# Mutating a minibinder against a bacterial class II aldolase

The target is a bacterial class II aldolase.

Target sequence: MENETISDVKGRVTQQEWDMRVNLAACYRLIALYGWDDLVFTHISARVPDTEDEFLINPYGLLFEEITASNLVKVNQAGEKILSSAYDINPAGFTIHSAVHEARADAHCVIHLHTSDGVAVSTQVQGLLPISQQSLFPLSNLAYHDYEGVALNPAEKVRLVDDLGDANFMILRNHGLLTCASTVADAFLFMYIMQRACEVQIKAQSGGSELTHIPPQILAGIKAASNAVTKEANGDIAWPALLRKLRRTDPSFEE

Starting binder sequence: GGKPNYTMFDILDAFFAAADEFEEEHGYDFYEFNDDVPEDILEAFLEATKEAVEEFIEEAKRRAQ

Structure prediction before any mutation:
Amino acid sequence: MENETISDVKGRVTQQEWDMRVNLAACYRLIALYGWDDLVFTHISARVPDTEDEFLINPYGLLFEEITASNLVKVNQAGEKILSSAYDINPAGFTIHSAVHEARADAHCVIHLHTSDGVAVSTQVQGLLPISQQSLFPLSNLAYHDYEGVALNPAEKVRLVDDLGDANFMILRNHGLLTCASTVADAFLFMYIMQRACEVQIKAQSGGSELTHIPPQILAGIKAASNAVTKEANGDIAWPALLRKLRRTDPSFEE
Amino acid sequence: GGKPNYTMFDILDAFFAAADEFEEEHGYDFYEFNDDVPEDILEAFLEATKEAVEEFIEEAKRRAQ
């Protein structure tokens, strides 16, 4: 029964939805390939093309490395399944994603991760520091949200959305990282560079040496140009190469 | 219609080229001397570098057409 339902999904959705399923599954597989997953926890969600209220997200209980185009779960804004599936979503995990998708029409893809480097930086009072070229992109458009416990509280959803504003990068203090963008490719690029900036910061700090900071005037200039920088990140440059990388390792994400 | 051929680091290059030009024109070096920048100079810097980045992106899009 479950295998038959999964194998039939391609024929039961639009081509545009199927292409999104392939891209979203690829994103899960890339996160796992880079070692940025956290067991079965956290999520990546994407809006189904040409819909206002349909979303794709990982099946609860599967590892990121097990995600395929077919086994992604399609839900409405309330997290209720739209297309028949043997899998359920994690309702607690979808809450943050649905809040961002609802508040931001341009947020077609939302990525939330618990990377070790991201969590480490999220515990620091100063947060992400302007100490690397990699850090300038997230710093141009970075929001912070204070830790309020498990993100199941409806009142916290409002505060998270307020804190996010128009940003595409967020550090959830004491918790992890979040990025959002208009495409899967851009959301992944944002997460890639934010994770690398966090990784570089932790490595730089571990030596105990004094660190060179990029001047505050330069940082202010980058922030002033943030709309151009984030809207035009052009994640599509690398995306085909990333798909080829996945296909060389395991093409099953396309199933 | 082709897609523009640039990366996020090309955007940074455009930003820093404009920043270098602004600093030379106005006699500043933000790495050496950054605590006495007048507010009106800073505002002009922000505008000039933002405009340069936007122009870079628009030109890249024009070339891709």
């Amino acid at each position: 029964m479950e295998n038959e339902t999964i194998s039939d999904v391609k024929g039961r959705v639009t081509q545009q939805e199927w292409d999104m399923r392939v891209n979203l599954a690829a994103c899960y597989r890339l996160i796992a390939l880079y070692g940025w997953d956290d067991l079965v926890f956290t999520h990546i969600s994407a809006r189904v093309p040409d819909t206002e209220d349909e979303f794709l997200i990982n099946p609860y209980g599967l590892l990121f490395e097990e995600i395929t185009a077919s086994n992604l779960v399609k839900v409405n804004q309330a997290g209720e399944k739209i297309l028949s599936s043997a899998y359920d979503i994690n309702p607690a995990g979808f809450t943050i994603h649905s809040a961002v998708h609802e508040a931001r029409a341009d947020a077609h893809c939302v990525i939330h991760l618990h990377t070790s480097d991201g969590v480490a930086v999220s515990t620091q009072v100063q947060g992400l520091l302007p100490i690397s070229q990699q850090s300038l992109f997230p710093l141009s458009n970075l929001a912070y949200h204070d830790y309020e416990g498990v993100a199941l509280n409806p009142a916290e959803k409002v505060r998270l959305v307020d804190d996010l504003g128009d940003a595409n990068f967020m550090i959830l203090r004491n918790h992890g990282l979040l990025t959002c963008a208009s495409t899967v490719a851009d959301a992944f690029l944002f997460m890639y560079i934010m994770q690398r900036a966090c990784e570089v910061q932790i490595k730089a700090q571990s030596g105990g040496s004094e660190l060179t900071h990029i001047p505050p005037q330069i940082l202010a200039g980058i922030k002033a140009a943030s709309n151009a920088v984030t809207k035009e990140a052009n994640g599509d440059i690398a995306w085909p190469a990333l798909l080829r990388k996945l296909r060389r390792t395991d093409p099953s994400f396309e199933e | 219609g082709g897609k523009p051929n640039y990366t996020m680091f090309d955007i940074l290059d455009a930003f820093f080229a404009a920043a270098d030009e602004f600093e030379e024109e106005h006699g500043y070096d933000f790495y050496e001397f950054n605590d006495d920048v007048p507010e009106d100079i800073l505002e002009a810097f922000l505008e000039a570098t933002k405009e340069a980045v936007e122009e870079f992106i628009e030109e890249a899009k024009r070339r891709a057409q």

All structures and binding outcomes here come from computational prediction, and none has been measured.

## Variant 1

Two mutations are made to the starting binder: Leu12Phe and Glu23Arg. The predicted outcome for binding is a decline. In helix 1, Leu12 only grazes target Gln133 and Ile222, whereas Phe12 rests against both and also reaches Leu136 and Phe137. Arg23 gives up the glutamate's faint contact with target Ile218. Binder Phe33 gains target Pro216, but binder Met8 loses Leu189, and the binder's Phe30 and Tyr31 leave Pro215. Those losses may outweigh the ring's gains. The starting design remains the current lead.

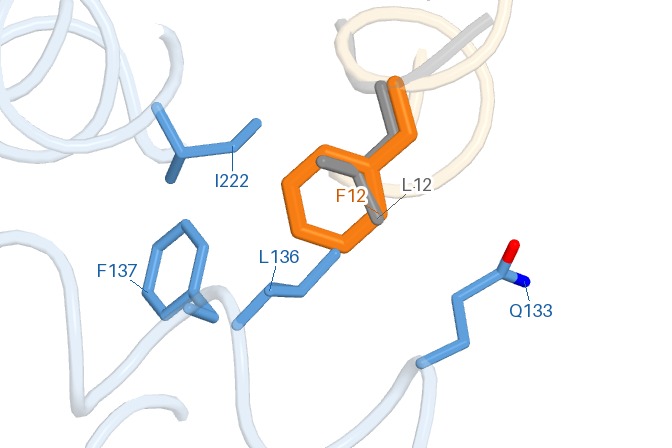
Leu12Phe beside target Gln133, Leu136, Phe137 and Ile222, with the old side chain gray, the new one orange and target residues blue. In every panel, a dashed line is a polar contact in that particular model; the text counts only contacts that most of the models share.

## Variant 2

The Phe16Asp and Leu42Met pair is neutral for predicted binding. Asp16, in helix 1, abandons the phenylalanine's hydrophobic contacts with target Leu136 and Ile218, while Met42, in helix 2, still lies against target Gln217. Binder Tyr31 moves from target Pro215 to Ile218, and the binder's Thr7 and Phe33 pick up target Ile237 and His213, which may offset the missing ring. Neither mutation is kept.

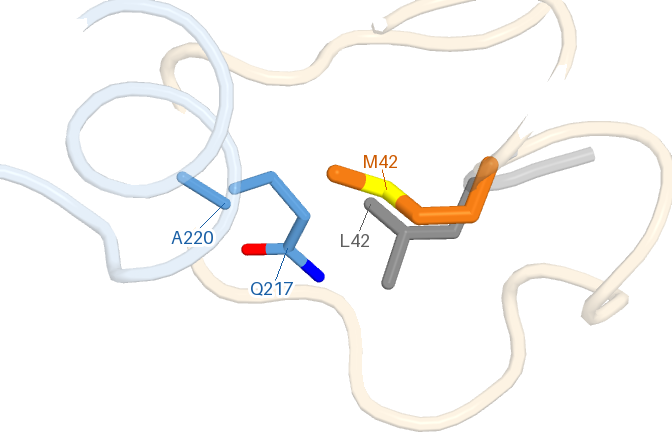
Leu42Met with target Gln217 and Ala220.

## Variant 3

In this model, Leu42Ala appears to leave the binder no better or worse at binding the target. Ala42 trades the leucine's side-chain contact with target Gln217 for a backbone hydrogen bond. The binder's Asn34 and Val37 let go of that glutamine as its Phe45 moves in. Position 42 seems not to need a large side chain, but the current lead is unchanged.

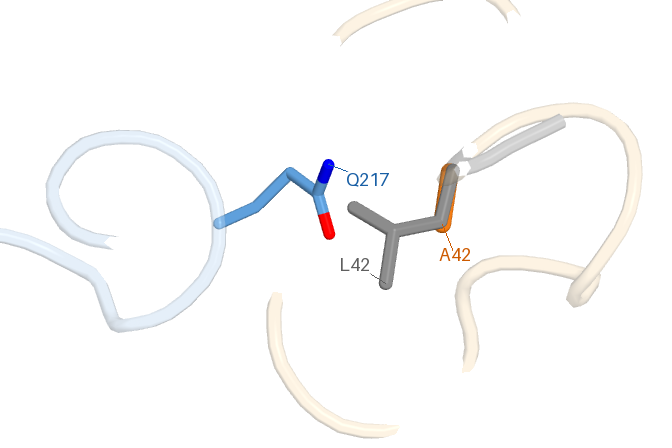
Leu42Ala next to target Gln217.

## Variant 4

Lys50Glu is predicted to be favorable against this target. Both side chains only brush target Ala224 and Ala225 from helix 2, and the contact gained lies far off, between binder Thr7 and target Ile237. The charge reversal might act through longer-range electrostatics, but the contacts do not explain the result. This variant becomes the current lead.

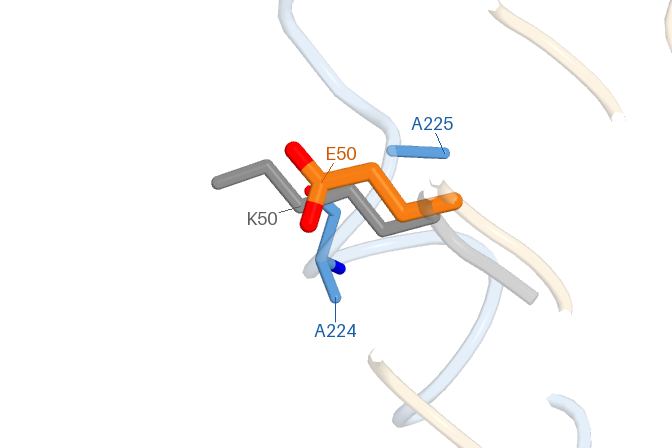
Lys50Glu near target Ala224 and Ala225.

## Variant 5

The binder receives Glu32Lys, Phe33Tyr and Leu46Lys. The computed outcome for binding is an improvement. Loop positions 32 and 33 have no lasting hold on the target before or after. In helix 2, Lys46 covers target Ala220 and Ala224 as leucine did, plausibly using its hydrocarbon stem while its charge stays in water. Binder Ile11 gains target Val229, and binder Glu50 settles against Ala225. The credit cannot be divided, and all three mutations enter the current lead.

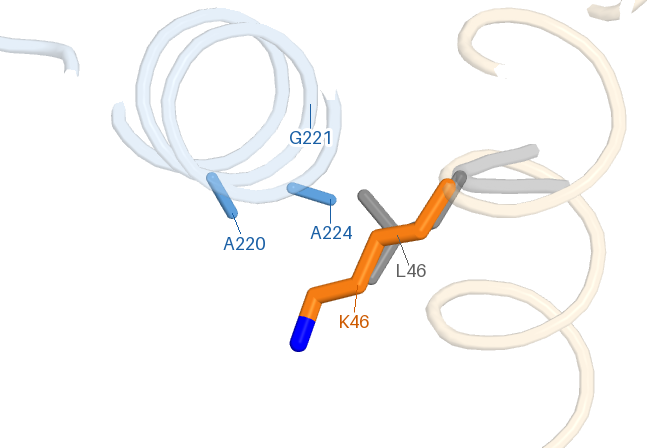
Leu46Lys with target Ala220, Gly221 and Ala224.

## Variant 6

The Leu42Phe mutation hurts predicted binding. The ring keeps target Gln217 and adds Ala220, but the binder's Ile11, Phe30 and Phe45 lose target Val229, Pro215 and Ile218, respectively. Since alanine and methionine were tolerated here, a bulky, rigid ring probably disturbs the seating of the surrounding interface. Leu42 stays.

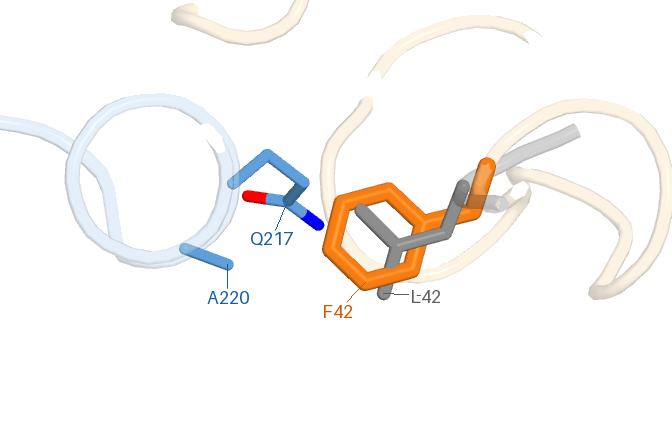
Leu42Phe against target Gln217 and Ala220.

## Variant 7

In this model, Phe9Tyr, Phe15Tyr and Tyr31Asn together appear to leave the binder worse at binding the target. Tyr9 preserves the contact with target Gln133. Tyr15, in helix 1, hydrogen-bonds to the backbone of target Ile218 and Ile222 and still meets Gly221 and Ile222, but loses the nonpolar contact with Ile218. In the loop, Asn31 hardly reaches target Pro215, where the tyrosine lay. Either loss of ring contact could matter, and all three mutations are dropped.

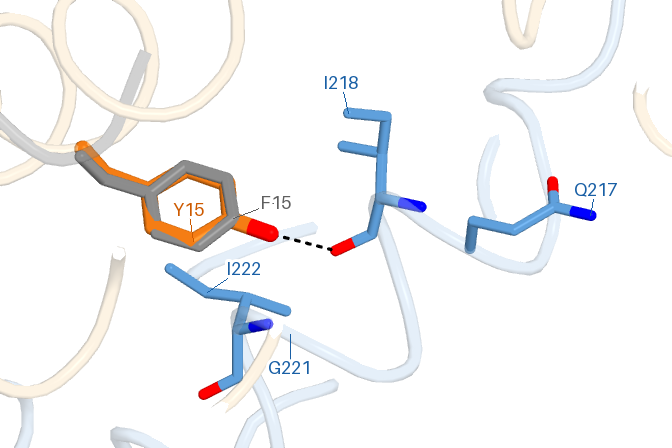
Phe15Tyr among target Gln217, Ile218, Gly221 and Ile222.

## Variant 8

Met8Lys with Thr49Ile and Val53Ala is strongly unfavorable in the prediction. The binder cannot be placed reliably, so its new contacts are unknown. In the current lead, Met8 of helix 1 sits against target Phe137 and Leu189, while Thr49 and Val53 of helix 2 merely skim target Gly221 and Ala228. A charge in the hydrophobic site at position 8 is the likeliest cause, though it is not tested alone. The variant is discarded.

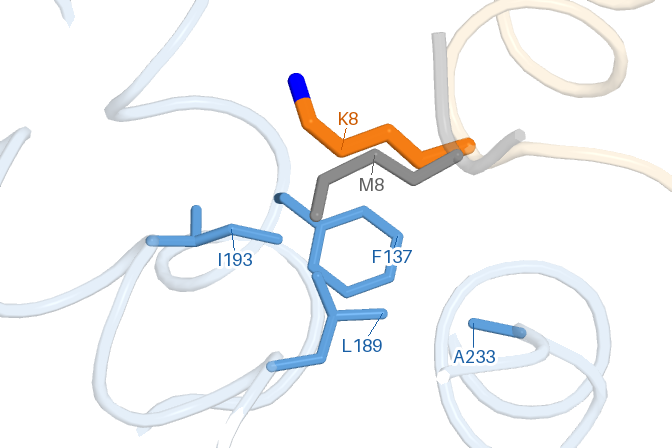
Met8Lys with target Phe137, Leu189, Ile193 and Ala233.

## Variant 9

Leu12Phe and Lys46Arg are introduced. The modelled outcome for binding is a steep decline. Phe12 again spreads onto target Leu136 and Ile222, beyond the Gln133 and Phe137 that leucine now contacts. Arg46 keeps target Ala220 but loses Ala224. Binder Tyr6 shifts from target Asn234 toward Glu232, and binder Val37 leaves Gln217. Both variants containing Phe12 fare poorly, suggesting that the ring crowds this site, although each carries another mutation. The current lead stands.

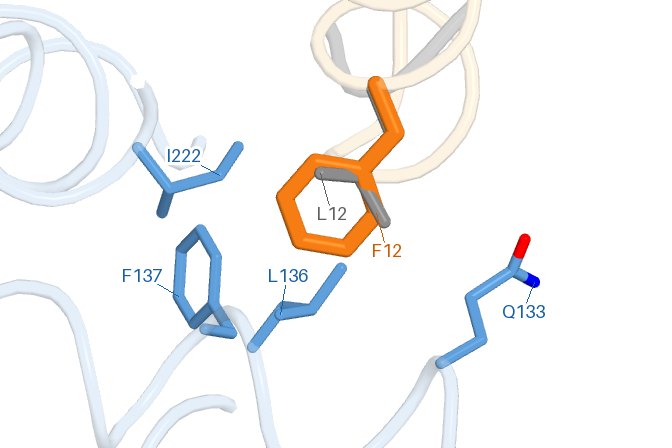
Leu12Phe with target Gln133, Leu136, Phe137 and Ile222.

## Variant 10

The combination of Leu12Gln, Lys46Ser and Lys61Tyr badly hurts predicted binding. No dependable bound arrangement emerges. Glutamine puts a polar group where Leu12 meets target Gln133 and Phe137, serine is probably too short to span target Ala220 and Ala224, and tyrosine cannot replace the salt bridge from Lys61 in helix 2 to target Glu232. Any of these could contribute, and none is kept.

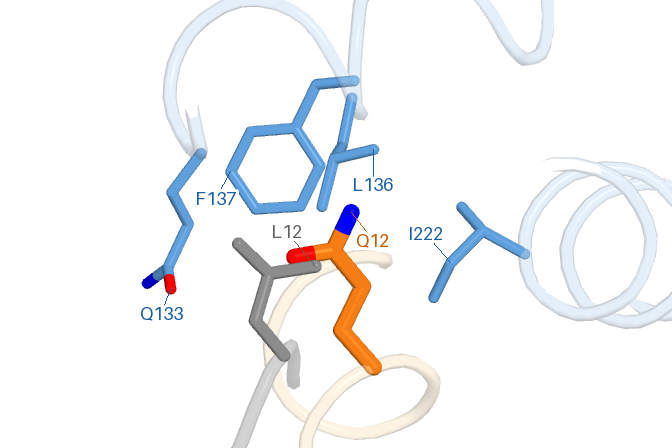
Leu12Gln with target Gln133, Leu136, Phe137 and Ile222.

## Variant 11

In this model, Lys3Arg appears to leave the binder worse at binding the target. Lys3, in the N-terminal loop, lies against target Asp236. Arg3 forms salt bridges with target Asp186 and Asp236 and hydrogen bonds with Asn234 and the Ala233 backbone. However, binder Tyr6 loses its hold on target Asn234 and on the Glu232 backbone, bonding to the Glu232 side chain instead. Arginine seems to win its contacts at the expense of a neighbor's fit. Lys3 is retained.

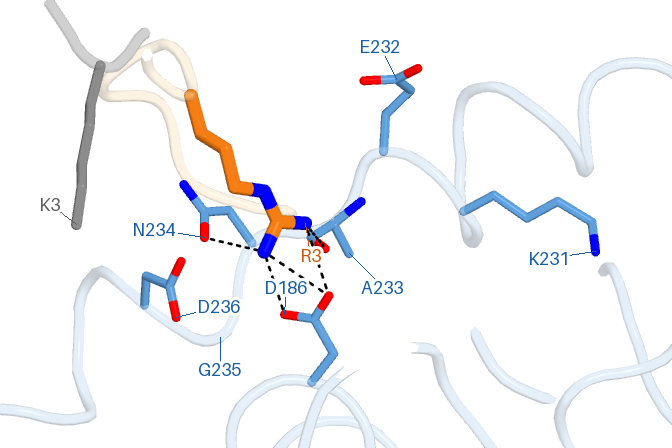
Lys3Arg with target Asp186 and the stretch from Lys231 to Asp236, with the old binder laid onto the new pose.

## Variant 12

Met8Leu together with Phe9Tyr is computed to be favorable for this target. Leu8 keeps the methionine's contacts with target Phe137 and Leu189 and adds Val229 and Ala233. Tyr9 keeps target Gln133 and adds Phe137. Binder Ile11 loses target Val229 and binder Glu50 eases off Ala225, but the start of helix 1 appears to fill its largely hydrophobic site better. Neither mutation is isolated, and both are carried into the current lead.

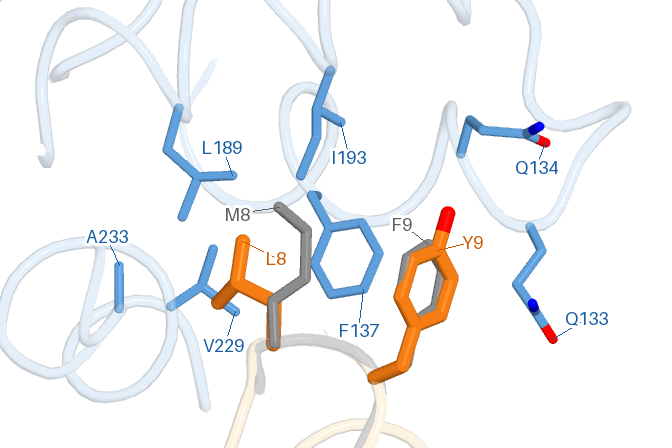
Met8Leu and Phe9Tyr with target Gln133, Phe137, Leu189, Val229, Ala233 and nearby residues.

## Variant 13

Three mutations are made: Ile11Pro, Phe30Leu and Tyr31Val. The predicted outcome for binding is a large decline. The model finds no trustworthy placement for the binder. Proline replaces a residue that rests on target Ala228 and, lacking a backbone NH, may disrupt helix 1. The loop mutations remove the rings covering target Pro215, one of which also meets Gln217. Damage to the fold and to the interface cannot be separated, and the variant is set aside.

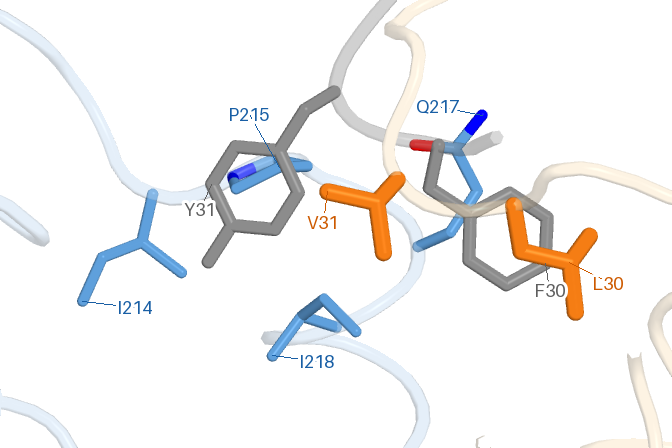
Phe30Leu and Tyr31Val near target Ile214, Pro215, Gln217 and Ile218.

## Variant 14

The set of Phe15Ile, Asp35Glu and Glu50Lys hurts modelled binding. Ile15 retains target Ile222 but loses Ile218 and Gly221, perhaps because a branched side chain cannot lie across the glycine as a flat ring does. Loop residue 35 stays at the fringe of target Gln217, and Lys50 only skims target Ala224. The binder's Thr49 and Val53 gain target Gly221 and Ala225. Reversing the beneficial mutation of variant 4 may also contribute. The current lead is unchanged.

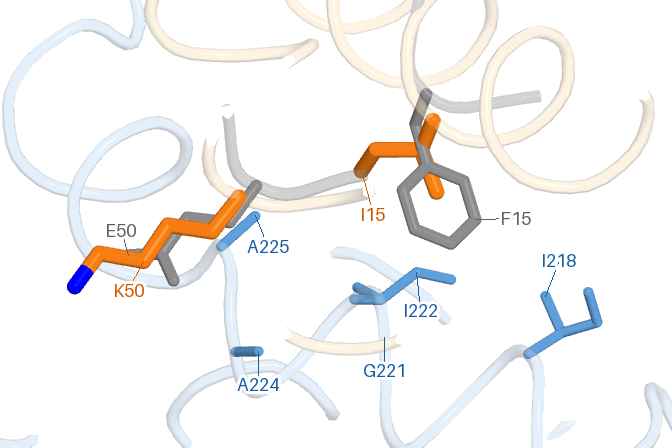
Phe15Ile and Glu50Lys with target Ile218, Gly221, Ile222, Ala224 and Ala225.

## Variant 15

In this model, Tyr9Phe and Leu42Phe appear to leave the binder much worse at binding the target. Phe9 contacts target Gln133 and Phe137 just as tyrosine does. Phe42 again adds target Ala220 to Gln217, while binder Leu8 loses target Val229. Phe42 was already detrimental alone. The deeper fall hints that the Tyr9 hydroxyl is useful, but no contact shows why, and the background has changed since variant 6. Both mutations are rejected.

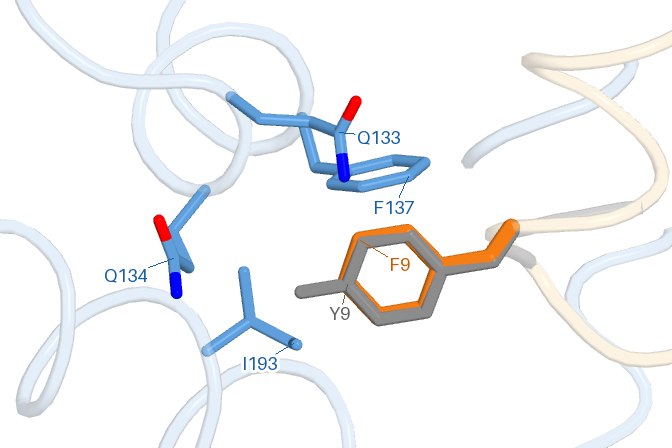
Tyr9Phe beside target Gln133, Gln134, Phe137 and Ile193.

## Variant 16

Lys3Arg with Glu23Ile and Phe30Ile is predicted to be highly unfavorable against the target. Arg3 extends the lysine's salt bridge with target Asp236 into a network with Asp186, Ala233 and Asn234, and binder Tyr6 again loses Asn234. Ile23 drops a marginal contact with target Ile218. Ile30 holds target Gln217, adding a backbone hydrogen bond, but cedes Pro215, which binder Tyr33 picks up. Binder Leu8 also loses target Val229. Rearrangement of both loops may explain the cost, and nothing is carried forward.

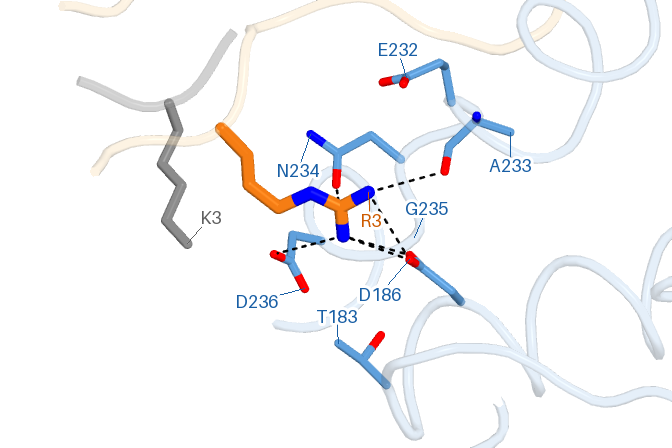
Lys3Arg with target Thr183, Asp186 and the stretch from Glu232 to Asp236.

## Variant 17

The binder is given Phe15Tyr, Phe30Tyr and Lys46Gln. The computed outcome for binding is a sharp decline. Tyr15 keeps target Gly221 and Ile222 but again loses nonpolar contact with Ile218, this time without compensating hydrogen bonds. Tyr30 leaves target Pro215 and scarcely meets Gln217. Gln46 keeps target Ala224 but loses Ala220. These conservative-looking substitutions each shed contact with the same target stretch, and the losses probably add up. The current lead is retained.

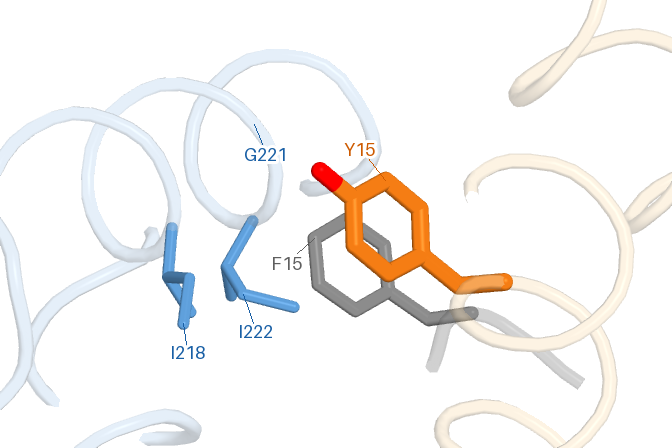
Phe15Tyr over target Ile218, Gly221 and Ile222.

## Variant 18

The Leu8Ile and Phe30Gly pair severely hurts predicted binding. Ile8 keeps target Phe137 and Leu189 but exchanges Val229 and Ala233 for Ile193. Gly30 loses target Pro215 and Gln217 and may loosen the loop. The binder's Tyr9, Tyr31 and Phe45 also lose target Phe137, Pro215 and Ile218, respectively, while its Glu50 regains Ala225. The weakening is spread around both mutated sites, so neither can be singled out. Both mutations are dropped.

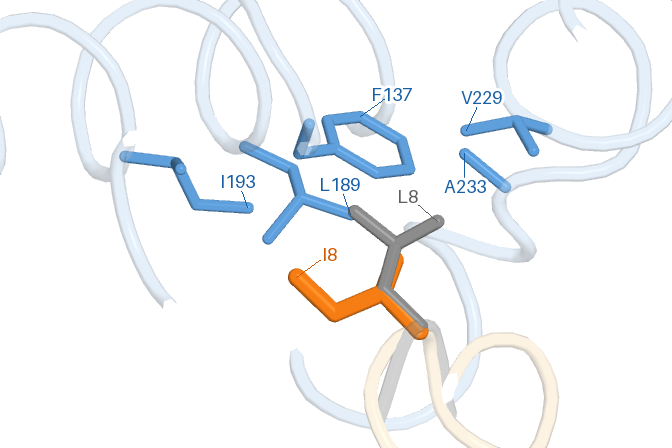
Leu8Ile among target Phe137, Leu189, Ile193, Val229 and Ala233.

## The resulting design

The best design overall is variant 12, which carries Met8Leu, Phe9Tyr, Glu32Lys, Phe33Tyr, Leu46Lys and Lys50Glu. It is predicted to bind far better than the starting design, with a confidently modelled interface.

Final binder sequence: GGKPNYTLYDILDAFFAAADEFEEEHGYDFYKYNDDVPEDILEAFKEATEEAVEEFIEEAKRRAQ

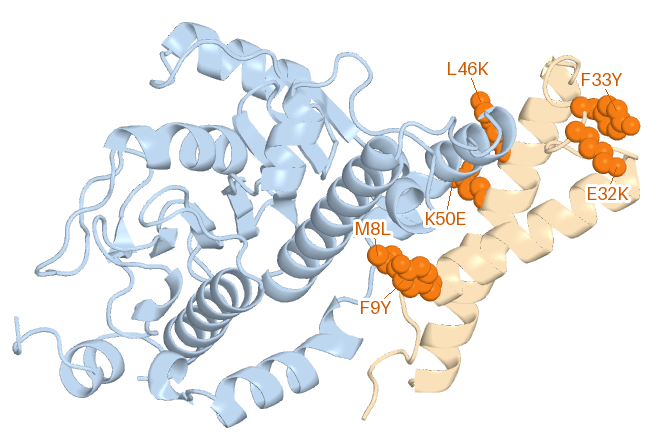
The whole final complex, with the target pale blue, the binder pale orange and side chains that differ from the start shown as orange spheres.

## What this target wants from a binder

The predictions favor a largely hydrophobic face on binder helix 1. Leu8 fits among target Phe137, Leu189, Val229 and Ala233, Tyr9 meets Gln133 and Phe137, and Leu12 meets Gln133, Leu136 and Phe137. Binder Phe15 lies across target Ile218, Gly221 and Ile222. Its neighbor Phe16 contacts target Leu136 and Ile218 but seems more dispensable.

In the binder's central loop, the predictions favor Phe30 and Tyr31 as aromatic cover for target Pro215. Along helix 2, they favor a small or medium nonpolar residue at 42 beside target Gln217, lysine at 46 across Ala220 and Ala224, and glutamate over lysine at 50. The favored design also retains polar anchors: binder Lys3 pairs with target Asp236, binder Lys61 pairs with Glu232, and the backbone of binder Pro4 and Tyr6 bonds to Asn234.

The clearest mutations to avoid are Lys3Arg and Leu42Phe, each predicted to weaken binding on its own. Evidence from combined mutations also argues against a charge at 8, proline at 11, a ring or polar group at 12, and replacing Phe15, Phe30 or Lys46. In these predictions, extra contacts from a larger side chain often come with losses elsewhere, so the fit of the whole binding face is the better guide.